Researcher: The target is a DUF2141 domain-containing protein from Asticcacaulis.

Target sequence: MLSLAAAALMFAAQPGTVTVQFTSLTPDKGTVMVQLCEAAEFSTFTCRRRQGIAVKGNTVTATFDNIPAGRYAVTAFQDENNDGRLARNLMGVPTEPWAFSGKPEFLMGPPSFDSVAIDVPATGKSLSLKMQK

Starting antibody Fv, numbered sequentially along each chain (H: heavy, L: light): VH: EVQLVESGGGLVKPGGSLRLSCAASGYAFGWYHIHWVRQAPGKGLEWIGYILPFDGSTHYNEKFKTRFTISVDKAKNSAYLQMNSLRAEDTAVYYCTRNFYFNPAFEYWGQGTLVTVSS VL: DIQMTQSPSSLSASVGDRVTITCRASEDIDLIVAWYQQKPGKVPKLLIYDNSFLHTGVPSRFSGTGSGTDYTLTISSLQPEDVATYFCQQSLYFPRTFGQGTKLEIK

Structure prediction before any mutation:
Amino acid sequence: MLSLAAAALMFAAQPGTVTVQFTSLTPDKGTVMVQLCEAAEFSTFTCRRRQGIAVKGNTVTATFDNIPAGRYAVTAFQDENNDGRLARNLMGVPTEPWAFSGKPEFLMGPPSFDSVAIDVPATGKSLSLKMQK
Amino acid sequence: EVQLVESGGGLVKPGGSLRLSCAASGYAFGWYHIHWVRQAPGKGLEWIGYILPFDGSTHYNEKFKTRFTISVDKAKNSAYLQMNSLRAEDTAVYYCTRNFYFNPAFEYWGQGTLVTVSS
Amino acid sequence: DIQMTQSPSSLSASVGDRVTITCRASEDIDLIVAWYQQKPGKVPKLLIYDNSFLHTGVPSRFSGTGSGTDYTLTISSLQPEDVATYFCQQSLYFPRTFGQGTKLEIK
């Protein structure tokens, strides 16, 4: 589902809604597991607002409704084998596609909330995130 | 292989202090929360708190926050639980464990270290 | 704090029986529940994470189901090596909390 009309609609934010398009997925494999996190939740690695979206093609769109204005982080990974876990190498470092909002920096550990936070206005927010490997 | 090894337990009198160690190996230490969980003899499990070794950030069960402190030494790949003002009810086996993003369950546990607080 | 109430507190069953252990959370925990097995004198071992996923190496006779506040661990055909205490745990809220345990014995 990649019509030019659909892309144009994703450009416009919807009130109380956060829409995230994930690109550069491993095509047709597994599920994108995504979280929309408030600051307190981000540091715990577990956020209430979660979705799993089966991958068709190489892009996926997640929509979160009823989102109050505030600061949030988006975190996601592509669970390629549908085991509910982010695949990791022998050193425990992620090896499946992943994404954070903002401008994450990885120096021997996960990024801070402040580095990845986005401002979500009452009018809503739309963003696109390229999955990393 | 992932390993977590607790040490430092022993007998201590009420009001005393004790520092437990959790030596971690086999994984990227900075990326995982390390948690402390305890189990009184014949009882259930009780979560104490965690630390993220990368930045030293902590979260505590409020029950313990005034007496217990979690810290890390990244050079030694080790986490610590400093316990002060110990009471008889703090007698327990103390475990360290870990979790990662999206997976809050505790899949790796150390063998535990026994702390006995008796007058 | 979220209370996790397990039932029963203990049970005895025969080899081959279907065994169920329930866990009720005081608030909706949205499937963020784990089950642990602790054999006598041993450390806890993860069985099930996120309600329904079997941890690596856990026999398929173990399963988890439930939603909202009510969760169930099932052993489809009890084996002698399943003698243990079982704990549920919620990981959505802080503090992380565990059920008080269910002691399972063979008749």

Modeller: All structures and binding changes here come from computation, not measurement.

Researcher: What does H:W31N+H:F54Y+H:Y101R do?

Modeller: Predicted binding is greatly reduced. In the template, the best design so far, these aromatic residues surround the target's Phe106–Pro110 loop, and H:Tyr101 also reaches Phe45 and Phe100. Polar or charged replacements may suit this greasy surface poorly, but the variant has no reliable placement to confirm it.

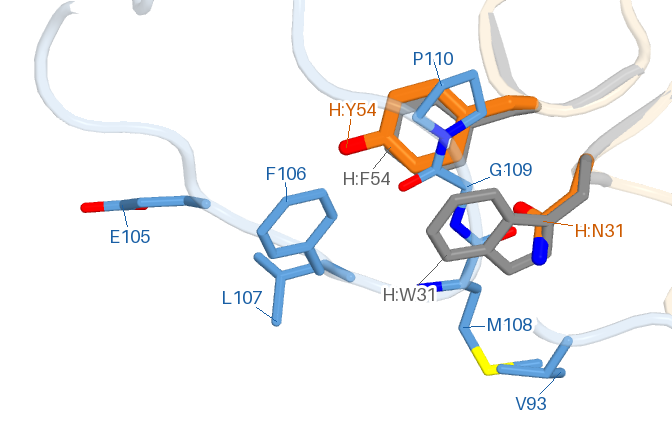
H:W31N and H:F54Y overlaid on the earlier pose by target Phe106–Pro110, with old side chains gray, new ones orange and target residues blue. Here and below, any dashes link polar atoms that lie close in one sampled model; only those that persist from model to model count as bonds in the text.

Researcher: And H:G26P+H:A28F+H:Y50R?

Modeller: Predicted binding is essentially unchanged. In CDR-H2, H:Arg50 keeps tyrosine's hydrogen bond to the target's Ser43 backbone. In CDR-H1, a faint contact with target Leu90 and a backbone hydrogen bond to Met91 disappear, suggesting that this edge contributes little.

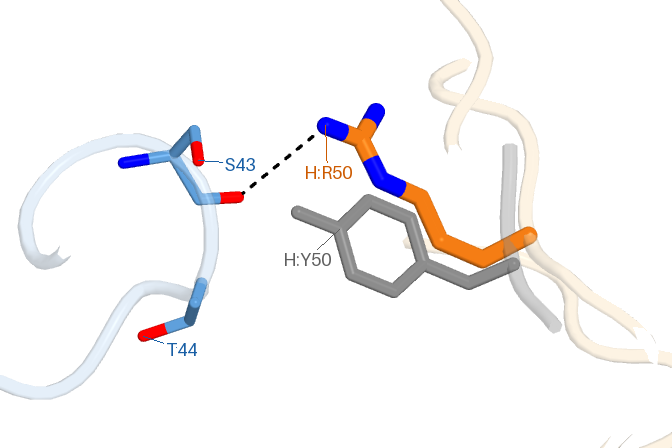
H:Y50R beside target Ser43 and Thr44.

Researcher: What about H:Y101V+L:D30W+L:H55Y?

Modeller: The variant is predicted to bind about as well as the template. H:Val101 still meets target Phe45 and Pro110, while H:Phe102 picks up Phe100, perhaps compensating for the smaller side chain. L:Trp30 trades a salt bridge with target Arg50 for contact with Arg48, and L:Tyr55 loses histidine's hydrogen bond to Arg85.

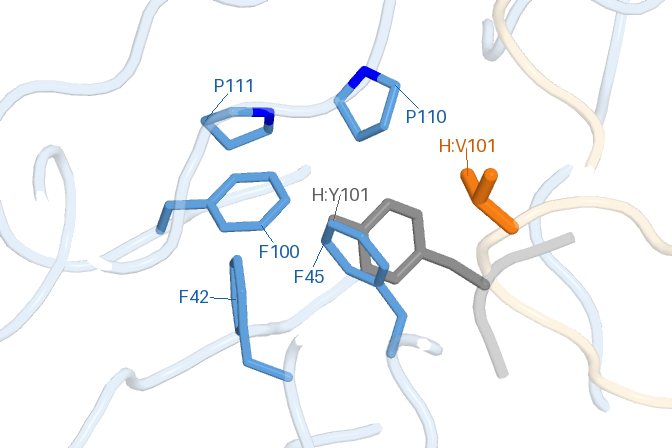
H:Y101V among target Phe45, Phe100 and Pro110.

Researcher: How does L:D50L+L:Y93W fare?

Modeller: It leaves predicted binding about level. Before and after, L:50 only grazes target Gly84 and L:93 only grazes Arg48, so the added hydrophobic surface probably has little to cover.

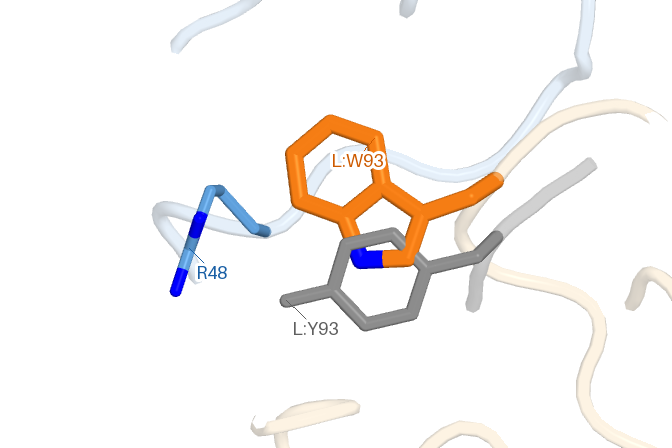
L:Y93W near target Arg48.

Researcher: What happens with H:Y27S+L:I32S+L:L92M?

Modeller: It is predicted to bind more weakly. The edited residues do make contacts: H:Ser27 hydrogen-bonds to the target's Met91 backbone, L:Ser32 hydrogen-bonds to Arg50 where isoleucine leaned on it, and L:Met92 adds Thr46 to Arg48. However, H:Phe102 loses target Gln35, Thr75 and its backbone bond with Phe45. That shift in CDR-H3 may outweigh the gains.

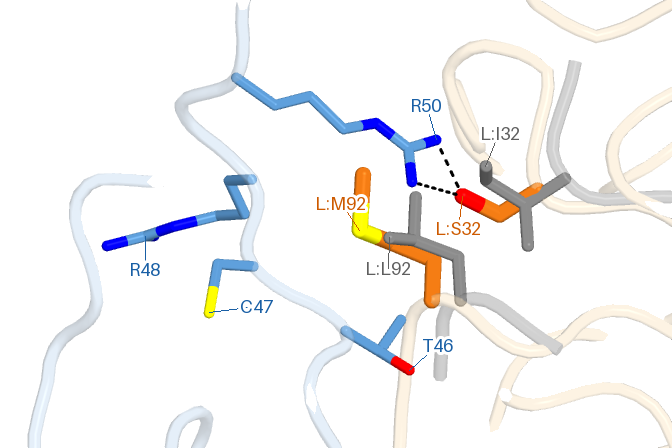
L:L92M and L:I32S beside target Thr46, Arg48 and Arg50.

Researcher: And H:Y50D+L:F53W?

Modeller: Predicted binding is reduced. H:Asp50 no longer reaches the target's Ser43 backbone, while L:Trp53 extends the contact with Asp83 and Gly84 to Asn82. The Ser43 bond also vanished in the third trial without net cost, so the new charge or the larger ring may matter more. The contacts don't settle which.

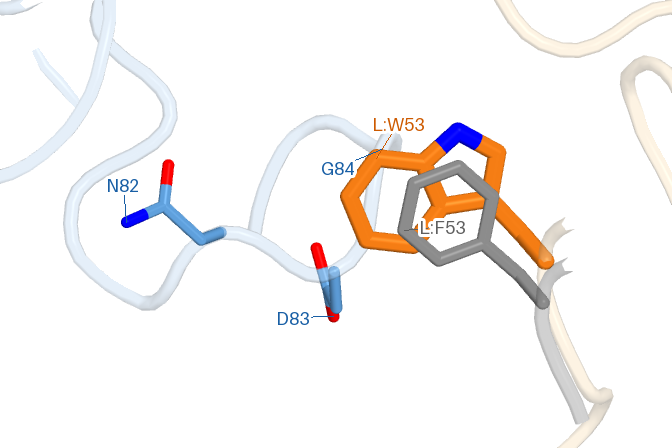
L:F53W against target Asn82, Asp83 and Gly84.

Researcher: What comes of H:Y50L+L:D30E+L:Y49F?

Modeller: There is no real change in predicted binding. H:Leu50 drops the bond to target Ser43, and framework residue L:Phe49, lacking a hydroxyl, drops one to the Asp83 backbone but stays against Arg85. L:Glu30 moves from target Arg50 to Arg48, and L:Asp50 takes over the salt bridge. These polar links look interchangeable or dispensable.

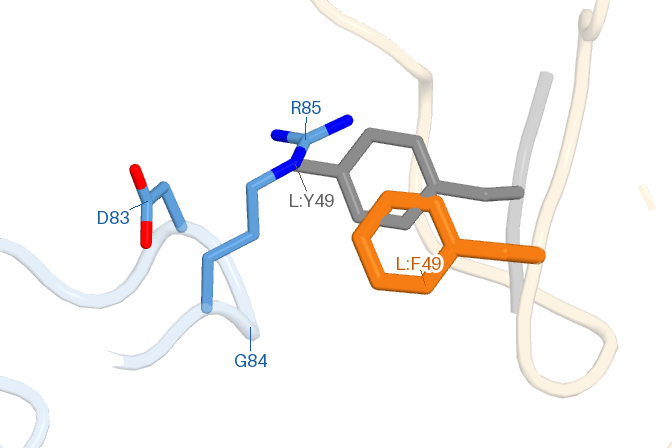
L:Y49F beside target Asp83, Gly84 and Arg85.

Researcher: How about H:H33P+H:Y101F+L:F53Y?

Modeller: This variant is predicted to bind far more weakly. It has no dependable pose, so only the old contacts offer clues. H:His33 hydrogen-bonded to the target's Ser43 backbone and lay against Thr44 and Phe45. Proline cannot donate that bond and could distort CDR-H1. That makes it a likelier cause than the hydroxyl changes at H:101 and L:53, though none is isolated.

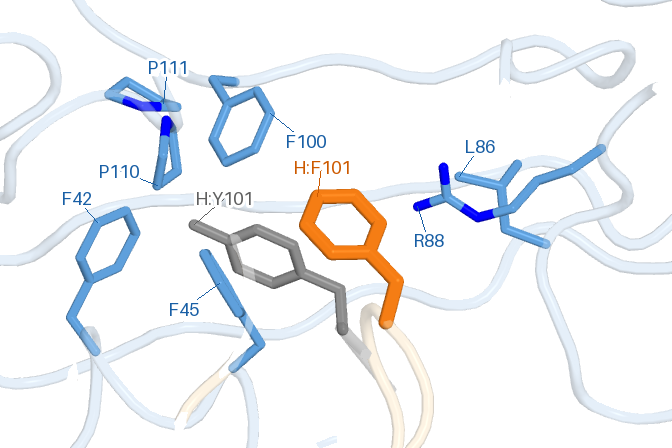
H:Y101F among target Phe45, Phe100 and Pro110.

Researcher: What does H:Y32F+H:H33F give?

Modeller: Predicted binding stays about the same. H:Phe32 gives up hydrogen bonds to target Arg88 and the Gly92 backbone but rests against both residues. H:Phe33 loses the Ser43 bond and contacts Phe45 and Pro110. Ring contact seems able to stand in for hydrogen bonding here.

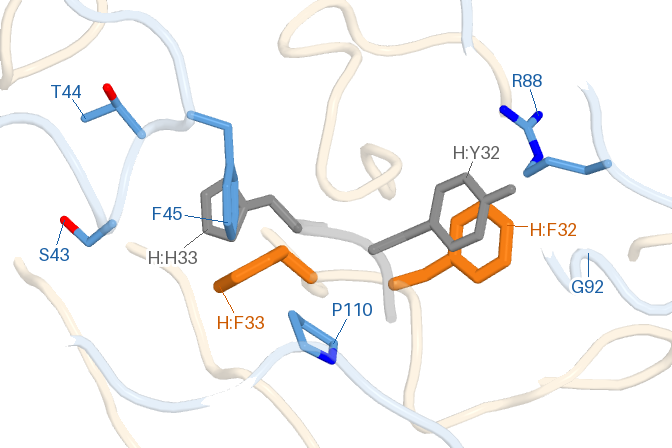
H:H33F and H:Y32F near target Ser43, Phe45, Arg88 and Gly92.

Researcher: And H:F102T+L:Y49W+L:L92E?

Modeller: Predicted binding is sharply reduced, and the complex cannot be modelled with confidence. H:Phe102 lay across the target's strand residues Gln35, Thr75, Ala76 and Phe77, which threonine is probably too small to cover. Extra bulk at L:49, by target Arg85, or a charge at L:92, by Arg48, could also contribute.

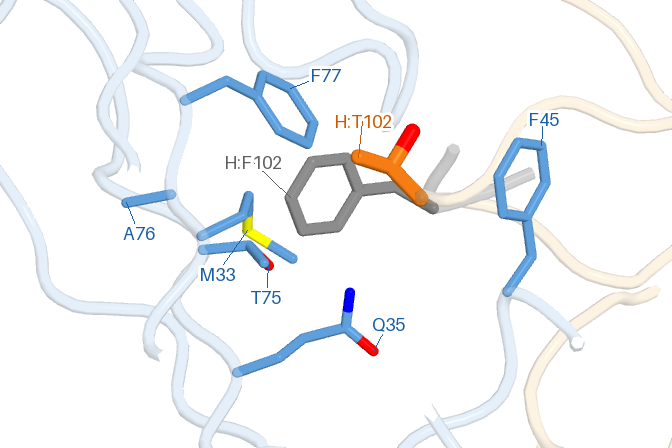
H:F102T facing target Gln35, Thr75, Ala76 and Phe77.

Researcher: What about H:Y32Q+L:D30E?

Modeller: It is predicted to bind much more weakly, again without a trustworthy pose. L:D30E, near target Arg48 and Arg50, was tolerated in the seventh trial, so suspicion falls on H:Y32Q. Since phenylalanine was also tolerated at H:32, the site by target Arg88 and Gly92 probably needs a ring more than a polar group.

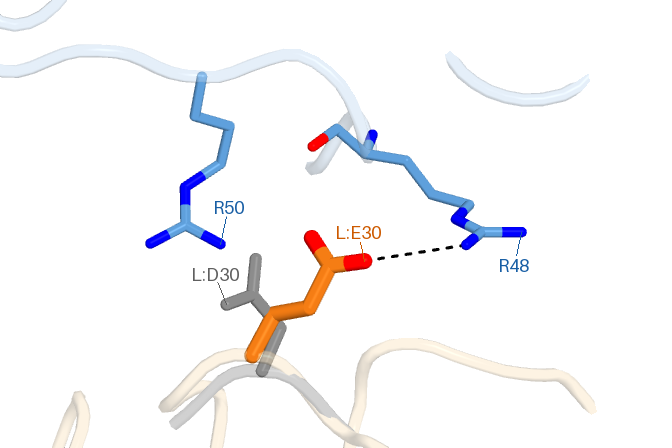
L:D30E near target Arg48 and Arg50.

Researcher: How does H:H33Q+H:F54Y+L:H55E do?

Modeller: It is predicted to bind more tightly and becomes the template. L:Glu55 turns a hydrogen bond with target Arg85 into a salt bridge, complementing its positive charge. H:Gln33 retains the Ser43 backbone bond and the Phe45 contact, while H:Tyr54 covers less of the target loop but holds Met108 and Gly109. The salt bridge is a plausible source of the gain, although the edits arrive together.

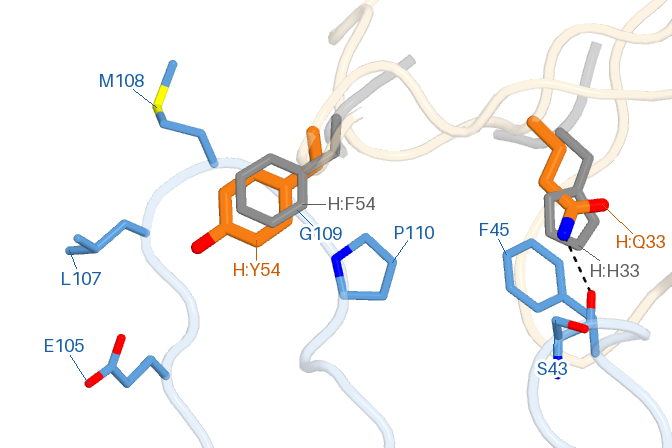
H:F54Y and H:H33Q beside target Ser43, Phe45, Met108 and Gly109.

Researcher: On that template, what does H:W31Y+L:F53Y do?

Modeller: Predicted binding is improved, and both edits are carried forward. Like tryptophan, H:Tyr31 contacts target Pro94, Met108 and Gly109. It gives up Pro110 but adds Val93 and Phe106, with a hydrogen bond to the Phe106 backbone. L:Tyr53 meets target Asp83 and Gly84 just as phenylalanine did, so the contacts point toward H:Tyr31 without proving it responsible.

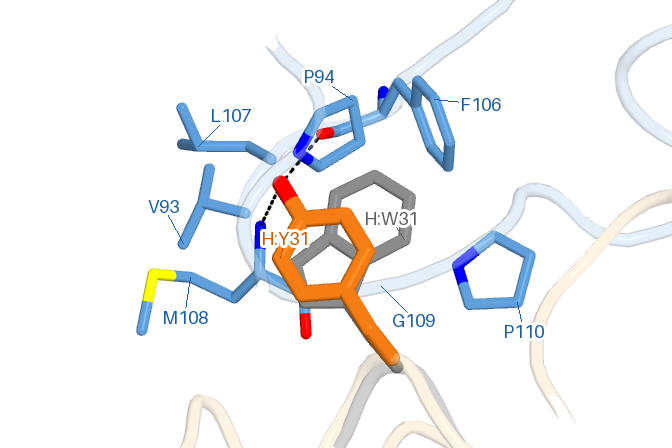
H:W31Y among target Val93, Pro94 and Phe106–Pro110.

Researcher: And H:Y27H+H:Y101Q+L:F94S?

Modeller: Predicted binding is far below the template's. H:Gln101 keeps target Phe45 but loses Phe100 and Pro110, and L:Ser94 gives up Ser43 and Thr44. H:His27 only brushes Met91, as before, while H:Tyr32 loses its hold on Arg88 and Gly92. Replacing hydrophobic rings with polar groups probably loosens the fit, and valine's earlier tolerance at H:101 suggests that nonpolar character counts more than size there.

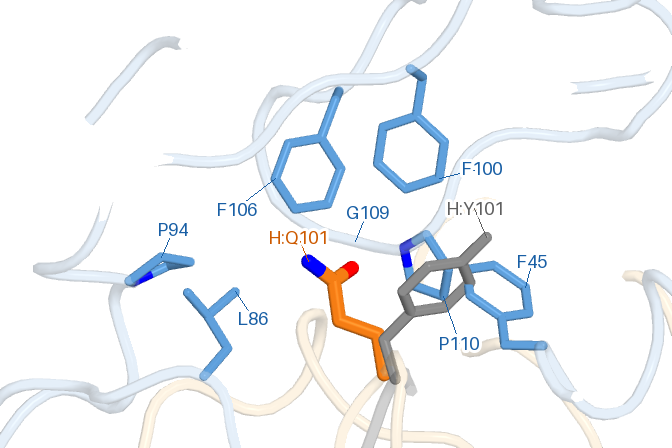
H:Y101Q among target Phe45, Phe100 and Pro110.

Researcher: What happens with H:Y27L+H:F102N+L:Y49H?

Modeller: The design is predicted to bind much more weakly. H:Phe102 covered target Thr75, Ala76, Phe77 and Leu86, whereas asparagine reaches only Phe77. L:His49 preserves the Asp83 bond and Arg85 contact, and H:Leu27 loses only a marginal contact with Met91, though the neighboring H:Ala28 bond goes too. As with threonine, removing the H:102 ring is the likeliest cause.

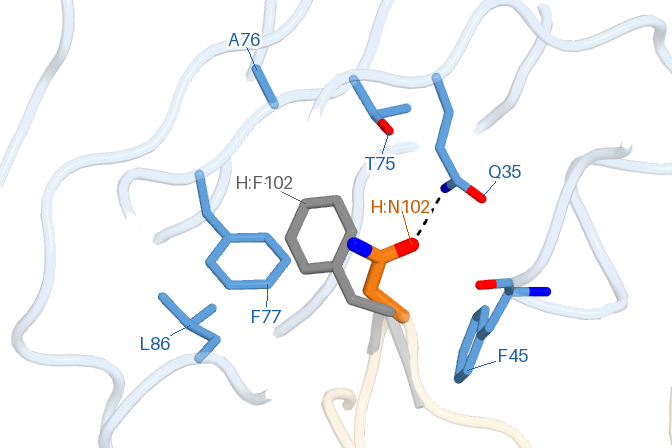
H:F102N facing target Thr75, Ala76, Phe77 and Leu86.

Researcher: Which design is best overall?

Modeller: The one from the thirteenth trial, carrying H:W31Y+H:H33Q+H:F54Y+L:F53Y+L:H55E. It is predicted to bind much more tightly than the starting design, with a confidently modelled interface.

Final sequence: VH: EVQLVESGGGLVKPGGSLRLSCAASGYAFGYYQIHWVRQAPGKGLEWIGYILPYDGSTHYNEKFKTRFTISVDKAKNSAYLQMNSLRAEDTAVYYCTRNFYFNPAFEYWGQGTLVTVSS VL: DIQMTQSPSSLSASVGDRVTITCRASEDIDLIVAWYQQKPGKVPKLLIYDNSYLETGVPSRFSGTGSGTDYTLTISSLQPEDVATYFCQQSLYFPRTFGQGTKLEIK

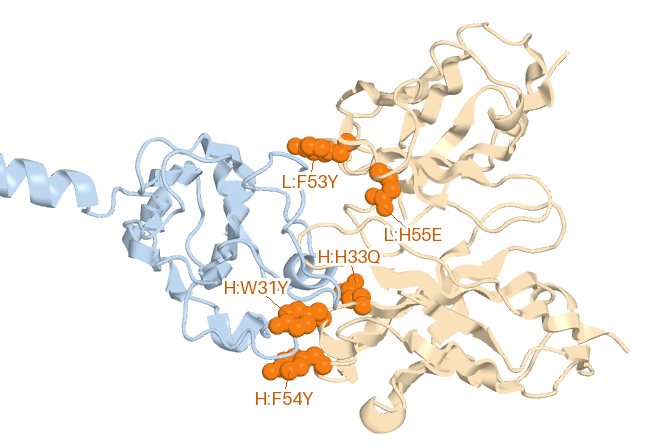
The final complex, with the target pale blue, the binder pale orange and side chains that differ from the start as orange spheres.

Researcher: What does this target want from a binder?

Modeller: The predictions favor a hydrophobic CDR-H3: phenylalanine at H:102 against the target's Thr75–Phe77 strand, a nonpolar side chain at H:101 by Phe45 and Pro110, and the untested H:Phe100 by Leu86 and Pro94. They also favor aromatic rings at H:31 and H:54 along the target's Phe106–Pro110 loop, and at H:32 against Arg88. The best design has tyrosine at all three, plus H:Gln33 bonding to the target's Ser43 backbone. Acidic partners appear to suit target Arg85, which pairs with both L:Glu55 and H:Glu107.

The predictions argue against small or polar replacements at H:31, H:32 and H:102, polar or charged ones at H:101, and proline at H:33, although each was tried only alongside other edits. Edge positions such as H:28, L:30 and L:93 accept larger rings without a predicted gain.